Student: The target is KapA, a serine/threonine kinase associate protein from Myxococcaceae, or possibly one domain of it: MDMLPQPSRTLKFDGFWRWLQEHTQCILRCGSVDAMLYDHDDFHWVVLEEDRQHIIQVLKGKVLVGELVMAGREVTEVNVAPDPDSGTQGHFLVELMGGPKEDPQVLYHFIMAHGIDPAPGHKDLKH

The starting binder is a nanobody: EVQLVESGGGLVQPGGSLRLSCAASGSISSIKAMAWYRQAPGKGRELVAGITSDGTTDYADSVKGRFTISRDNAKNTLYLQMNSLRPEDTAVYYCAFEIEDPRFDGTVVYWGQGTLVTVSS

Here is the predicted structure of the unmutated complex.
């Protein structure tokens, strides 16, 4: 997992989560220190909240392929920057931070096909 | 898209002065606060000075009396006047604008790319 040298945006978790629910087609990768979910051409992503848990699912048709349950209450801030490993593709790294203020840790991350400020007229299409 | 560009960094002797500028461009809605942060090598980012939309300022104890934050509302530009510079002020300085964004039910903090200030004894 690549670390951000400097974020371009910092968001609150609840705002990011709400935004993500409307931009699931832009998710390329999601993970924690223990687990990774990757996009594929015939997959789609579901972002939902149940019993105060923040849940990311990857499905092929109606079949659940993978799931990540996030402890969203432990996320203190969300840092967004261009993904340095994407070259010219323009992907974004989103890091969900937690832990003590003096020693913040990346709890979860996303690689997104687009940033939070898409170009005017852009459609949210699976890339 | 909101973009922030810092300028005014450079090499200066101890006791010298520099003035940093941060110009915002793009579609800028309601600005709640603006601030300067700095990050020395191997250290965390720290708040240097902030100014809220009502003009209230706040300073880190280490810079009080030496640094002055100011703004030009008509130009969406933030300034930091740095006087009596010390080697411990050496860092990359970042500006940040806290801007209301209804897409996120709150504010988003936008960051510049940083400008290097080196105070060499």
């Amino acid at each position: 997992m690549d670390m951000l040298p400097q974020p371009s945006r910092t968001l609150k978790f609840d705002g990011f989560w709400r935004w993500l629910q409307e931009h699931t087609q832009c998710i390329l990768r999601c993970g924690s220190v223990d687990a990774m979910l990757y996009d594929h051409d015939d997959f789609h992503w579901v972002v939902l909240e149940e019993d105060r848990q923040h849940i990311i699912q990857v499905l092929k048709g109606k079949v659940l392929v993978g799931e990540l349950v996030m402890a969203g209450r432990e996320v203190t801030e969300v840092n967004v920057a261009p993904d340095p490993d994407s070259g010219t593709q323009g992907h974004f790294l989103v890091e969900l931070m937690g832990g003590p203020k003096e020693d913040p840790q990346v709890l979860y991350h996303f690689i997104m096909a687009h940033g939070i400020d898409p170009a005017p007229g852009h459609k949210d299409l699976k890339h | 898209e909101v973009q922030l560009v810092e300028s005014g960094g450079g090499l200066v002797q101890p006791g010298g002065s520099l003035r940093l500028s941060c110009a915002a461009s793009g579609s800028i809605s309601s600005i709640k606060a603006m601030a300067w942060y700095r990050q020395a090598p191997g250290k965390g980012r720290e708040l240097v000075a902030g100014i809220t939309s009502d003009g209230t300022t706040d300073y880190a104890d280490s810079v009080k009396g030496r640094f002055t934050i100011s703004r030009d509302n008509a130009k969406n530009t933030l300034y930091l006047q740095m006087n009596s510079l010390r080697p411990e002020d050496t860092a990359v300085y970042y500006c940040a604008f806290e801007i209301e964004d209804p897409r996120f039910d709150g504010t988003v903090v936008y960051w510049g790319q940083g400008t290097l200030v080196t105070v060499s004894s």

Where do they meet?

Tutor: The site includes a target strand from Ser8 to Leu11, the loop residues Gln6 and Pro7 before it, a helix carrying Gly15, Phe16, Arg18 and Trp19, and a loop from Ile116 to Pro118. The nanobody mainly uses its CDR3 loop and the adjoining framework. Numbering is sequential along each chain, not an antibody scheme. Every structure and binding effect here is computed, and none is measured.

Student: Each design is compared with the best so far, the reference. What do Pro102Val and Arg103Trp do to the starting CDR3?

Tutor: The pair is predicted to strengthen binding, and this design becomes the reference. Arg103 makes a salt bridge with the target's Asp117 and a hydrogen bond to the Ile116 backbone, whereas Trp103 packs against Asp117 and Pro118. A broad ring plausibly suits the nonpolar proline surface. Position 102 has no lasting target contact either way, but the credit cannot yet be divided. Nearby, the binder's Asp105 trades its salt bridge with the target's Arg18 for a backbone hydrogen bond.

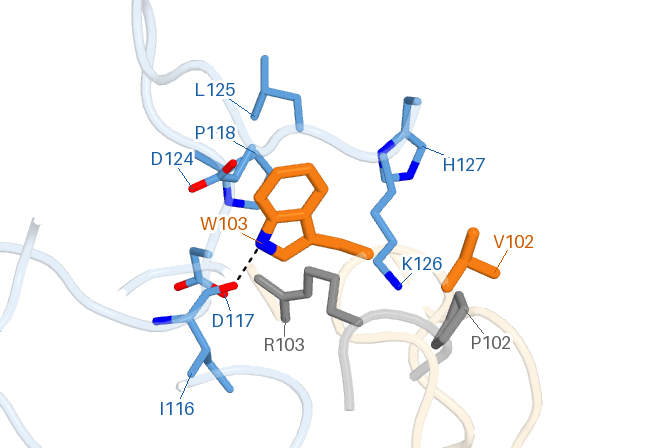
Arg103Trp and Pro102Val near the target's Ile116, Asp117 and Pro118, with old side chains gray, new ones orange and target residues blue. In every panel, a dashed line is a polar contact in that particular model; some don't hold up in repeat predictions, and the text doesn't count them.

Student: What about Asp105Arg with Gly106Arg, also in CDR3?

Tutor: The predicted effect is strongly negative. In the reference, Asp105 hydrogen-bonds to the target's Arg18 and Gly106 just grazes it. The new design has no reliable placement on the target. Putting two positive charges beside an arginine may cause repulsion, though that is only an inference.

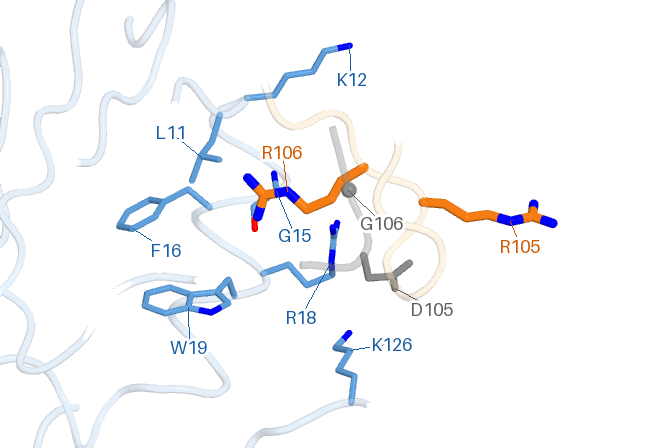
Asp105Arg and Gly106Arg with the target's Gly15, Arg18 and Trp19.

Student: And Asp105Trp with Val109Lys?

Tutor: These are predicted to weaken binding greatly, and the model cannot settle on a bound arrangement. Tryptophan replaces a small acid near the target's Arg18, while lysine adds a long, charged side chain where the binder's backbone pairs with the target's Thr10. Either could be responsible.

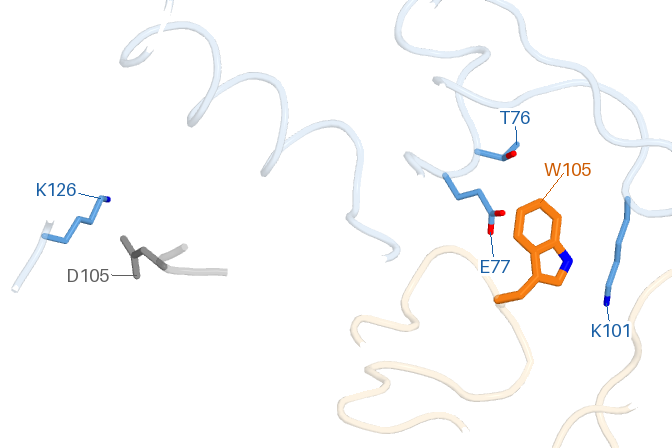
Asp105Trp with the target's Thr76, Glu77, Lys101 and Lys126.

Student: How does Gly106Pro with Tyr110Phe compare?

Tutor: Its predicted effect is very negative, with no trustworthy complex to inspect. The binder's Tyr110 lies against the target's Arg9, and phenylalanine keeps the ring while dropping the hydroxyl. Swapping flexible glycine for rigid proline could distort CDR3, but this design does not separate the mutations.

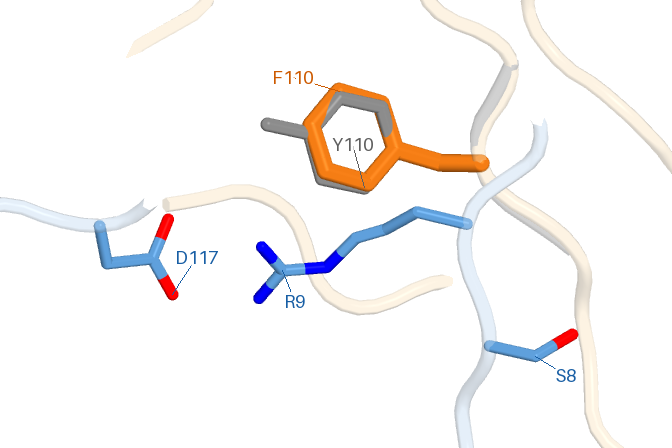
Tyr110Phe with the target's Ser8, Arg9 and Asp117.

Student: What happens with Val109Leu alone?

Tutor: It is predicted to weaken binding sharply. Leu109 keeps the backbone hydrogen bond with the target's Thr10 and adds side-chain packing there, but the nanobody shifts. Binder Trp103 now reaches target Trp19, and the framework gains contacts with target Gln6, while binder Asp105 loses its hydrogen bond to Arg18. These contacts do not readily explain so large a loss.

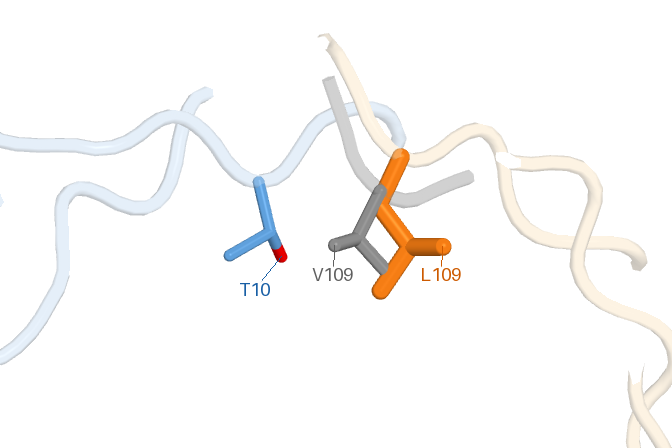
Val109Leu beside the target's Thr10.

Student: What of the CDR3 mutations Phe104Tyr and Val108Tyr?

Tutor: Together they have a large negative predicted effect. In the reference, Phe104 sits among the target's Leu11, Gly15, Trp19 and Ile116, and Val108 touches Arg9, Leu11 and Ile116. The new design's position is uncertain, but extra bulk and hydroxyl groups may fit poorly on this largely nonpolar patch.

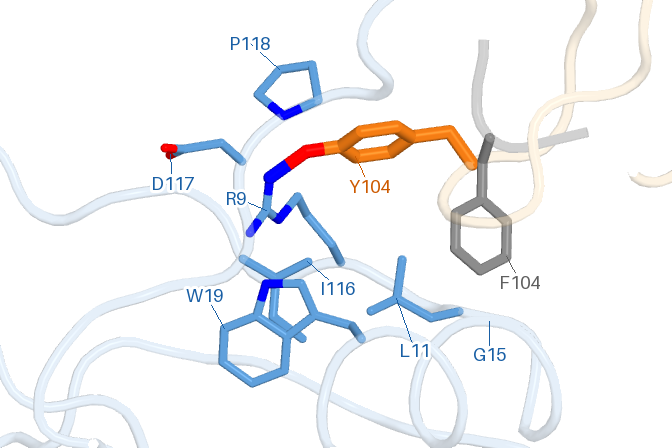
Phe104Tyr with the target's Leu11, Gly15, Trp19 and Ile116.

Student: Suppose Ser29Phe in CDR1 comes with the reversal Trp103Arg.

Tutor: That combination is predicted to weaken binding. Neither residue at 29 keeps a target contact. Arg103 regains its hydrogen bond to the target's Ile116 backbone but gives up the ring's packing on Asp117 and Pro118. Lost packing is a plausible cause, even with the salt bridge from binder Asp105 to Arg18 restored, though Phe29 could act indirectly.

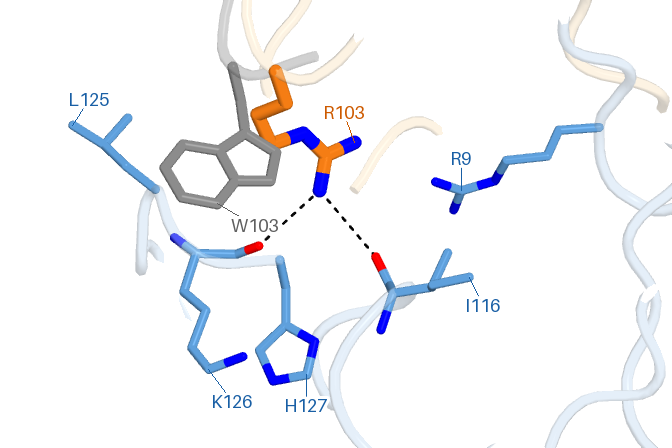
Trp103Arg with the target's Arg9, Ile116 and Leu125 to His127.

Student: What does Phe104Gly do by itself?

Tutor: Binding is predicted to weaken drastically, and no dependable bound structure emerges. Glycine has no side chain to cover the target's Leu11, Gly15, Trp19 and Ile116, and it may loosen the loop too. This single mutation suggests that Phe104 is an anchor.

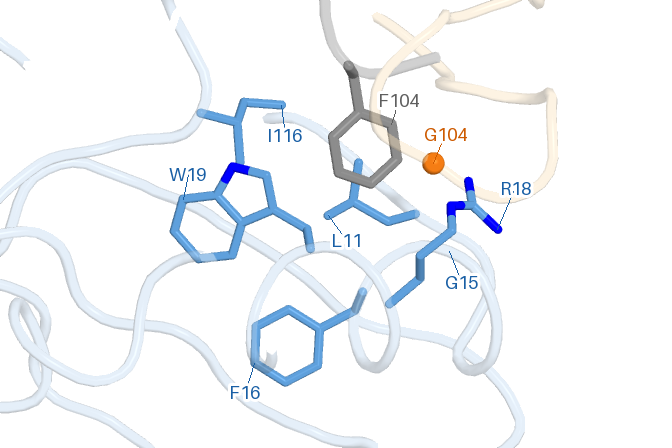
Phe104Gly with the target's Leu11, Gly15, Trp19 and Ile116.

Student: And Asp101Glu, in CDR3?

Tutor: The predicted effect is positive, making this the new reference. Glutamate keeps the charge and is slightly longer, but neither acid stays in contact with the target. Elsewhere, binder Phe104 exchanges contact with Ile116 for Phe16, Asp105 recovers its salt bridge with Arg18, and framework Tyr94 packs on the target's Gln6. The benefit seems indirect, perhaps through the shape of CDR3.

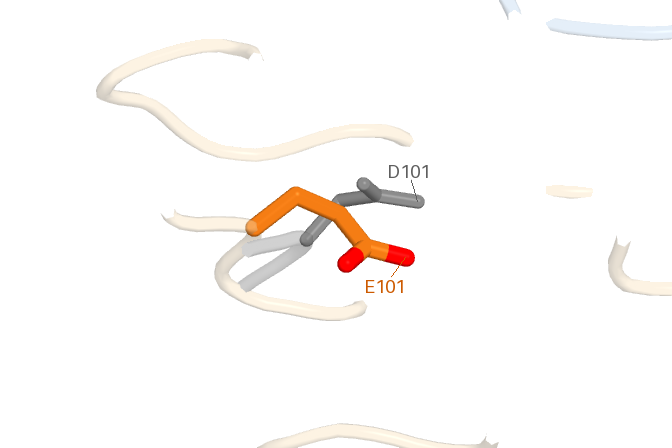
Asp101Glu, with no target residue near enough to be drawn.

Student: With Glu101 in place, how do Phe104Asn and Gly106Tyr fare?

Tutor: They are predicted to weaken binding severely, leaving the nanobody's placement unresolved. Small, polar asparagine probably cannot replace a ring lying against the target's Leu11, Gly15, Phe16 and Trp19. Tyrosine might also crowd the target's Arg18, so the cause could lie at either position.

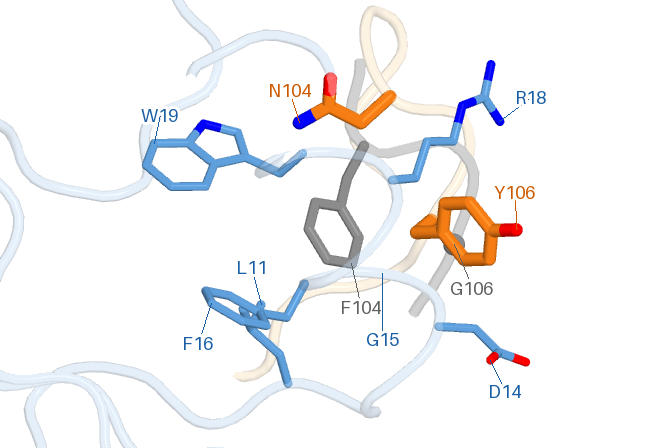
Phe104Asn and Gly106Tyr with the target's Leu11, Gly15, Phe16, Arg18 and Trp19.

Student: What about Phe104Val with Tyr110Gln?

Tutor: The predicted effect is heavily negative. Val104 still touches the target's Gly15 and makes a backbone hydrogen bond with Arg18, but it misses Leu11, Phe16 and Trp19. Gln110 replaces ring packing on the target's Arg9 with hydrogen bonds to Arg9 and the Ser8 backbone. The nanobody moves, and its Asp105 salt bridge breaks. The new polar contacts apparently do not make up for what is lost with the two rings.

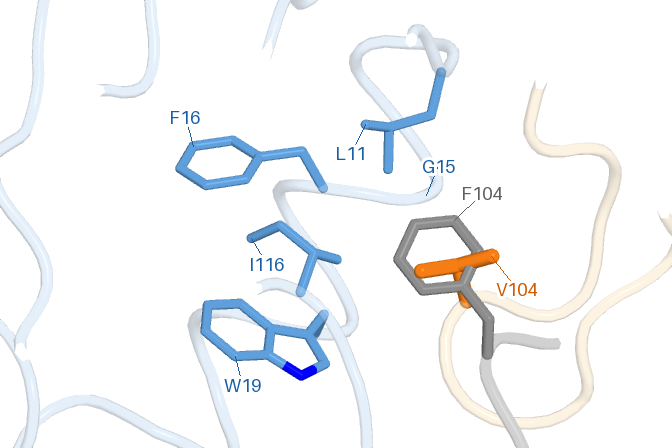
Phe104Val with the target's Leu11, Gly15, Phe16, Trp19 and Ile116.

Student: And Ser29Gly together with Val109Leu?

Tutor: This design is predicted to strengthen binding and takes over as the reference. Position 29 remains without a steady target contact. Leu109 pairs with and packs on the target's Thr10, just as Val109 does in the Glu101 design, and binder Phe104 loses touch with Phe16. The contacts do not explain the gain. Val109Leu now accompanies Gly29 and Glu101, so its earlier result may depend on the surrounding sequence.

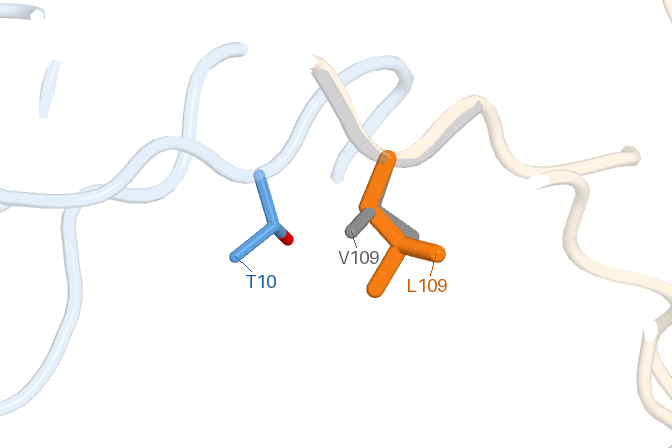
Val109Leu next to the target's Thr10.

Student: What if Trp103Arg and Leu109Val restore both starting residues?

Tutor: A large negative effect is predicted. Trp103 here covers the target's Ile116, Asp117 and Pro118. Arg103 keeps packing only on Pro118 and hydrogen-bonds to the Ile116 backbone. Val109 retains its backbone bond with the target's Thr10 but no longer packs there. Both positions lose packing, so either may matter.

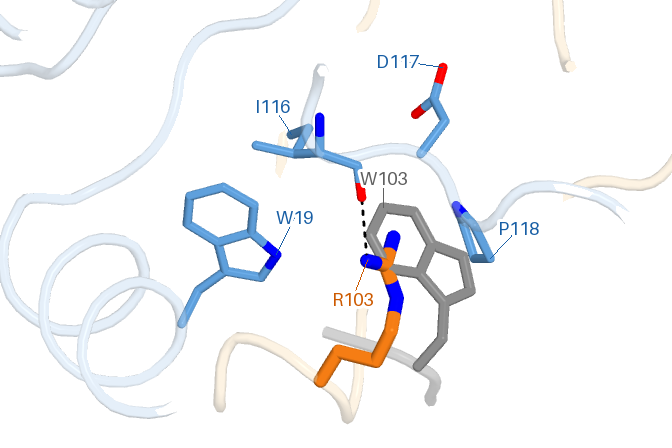
Trp103Arg with the target's Trp19, Ile116, Asp117 and Pro118.

Student: And Trp103Arg alone?

Tutor: It is predicted to weaken binding greatly. Arg103 touches the target's Pro118, bonds to the Ile116 backbone and even forms a salt bridge with Asp117, while binder Asp105 loses its backbone bond with Arg18. With the mutation isolated, the likely reading is that this target loop favors a broad aromatic surface over a complementary charge.

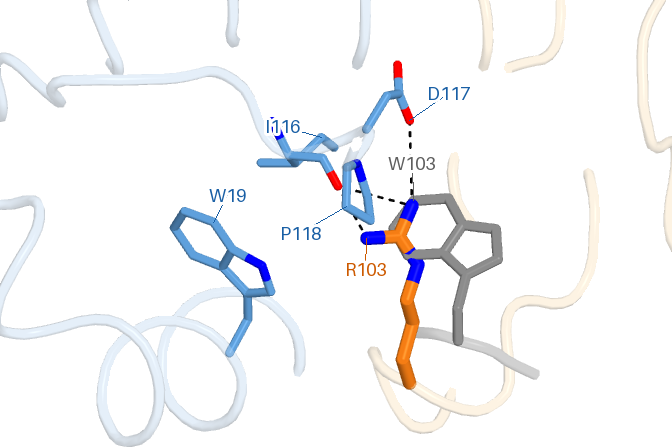
Trp103Arg beside the target's Trp19 and Ile116 to Pro118.

Student: How about Leu109Asn with Tyr110Pro?

Tutor: The predicted effect is strongly negative, and the model offers no convincing complex. Asparagine replaces a nonpolar side chain against the target's Thr10, and proline removes the ring against Arg9. Proline also restricts the backbone and lacks an amide hydrogen, so it may disturb the pairing of its neighbors with the target strand.

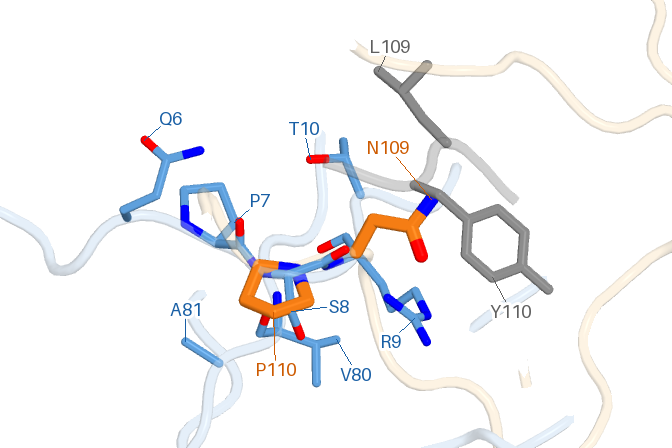
Leu109Asn and Tyr110Pro with the target's Gln6 to Thr10.

Student: Which design is best overall?

Tutor: The one carrying Ser29Gly, Asp101Glu, Pro102Val, Arg103Trp and Val109Leu. It is predicted to bind far more strongly than the start, and its modelled interface is confident.

Its sequence is: EVQLVESGGGLVQPGGSLRLSCAASGSIGSIKAMAWYRQAPGKGRELVAGITSDGTTDYADSVKGRFTISRDNAKNTLYLQMNSLRPEDTAVYYCAFEIEEVWFDGTVLYWGQGTLVTVSS

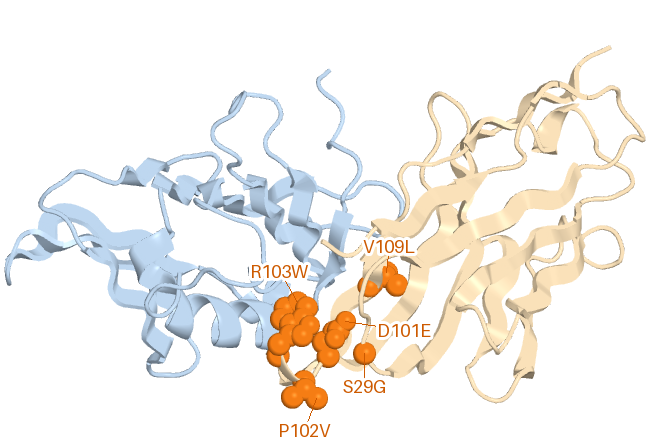
The final complex, with the target pale blue, the binder pale orange and side chains that differ from the start as orange spheres.

Student: So what does this target want from a binder?

Tutor: The predictions favor aromatic packing at two neighboring binder positions: Trp103 over the target's Ile116 to Pro118, and Phe104 against Leu11, Gly15 and Trp19. Single mutations support both. Along the target strand, binder Val108 packs on Arg9 and Leu11, Tyr110 lies on Arg9, and Leu109 and Trp111 form backbone bonds with Thr10 and Ser8. Leucine's merit at 109 appears to depend on context, and Glu101 helps without a direct contact.

The favored designs also keep acidic Asp105 and small Gly106 near the target's Arg18, though neither is tested alone. The predictions argue against arginine at 103 and against shrinking Phe104. With less certainty, since the mutations come in pairs, they also discourage positive charge or bulk at 105 and 106, tyrosines at 104 and 108, polar side chains at 109, and proline at 106 or 110.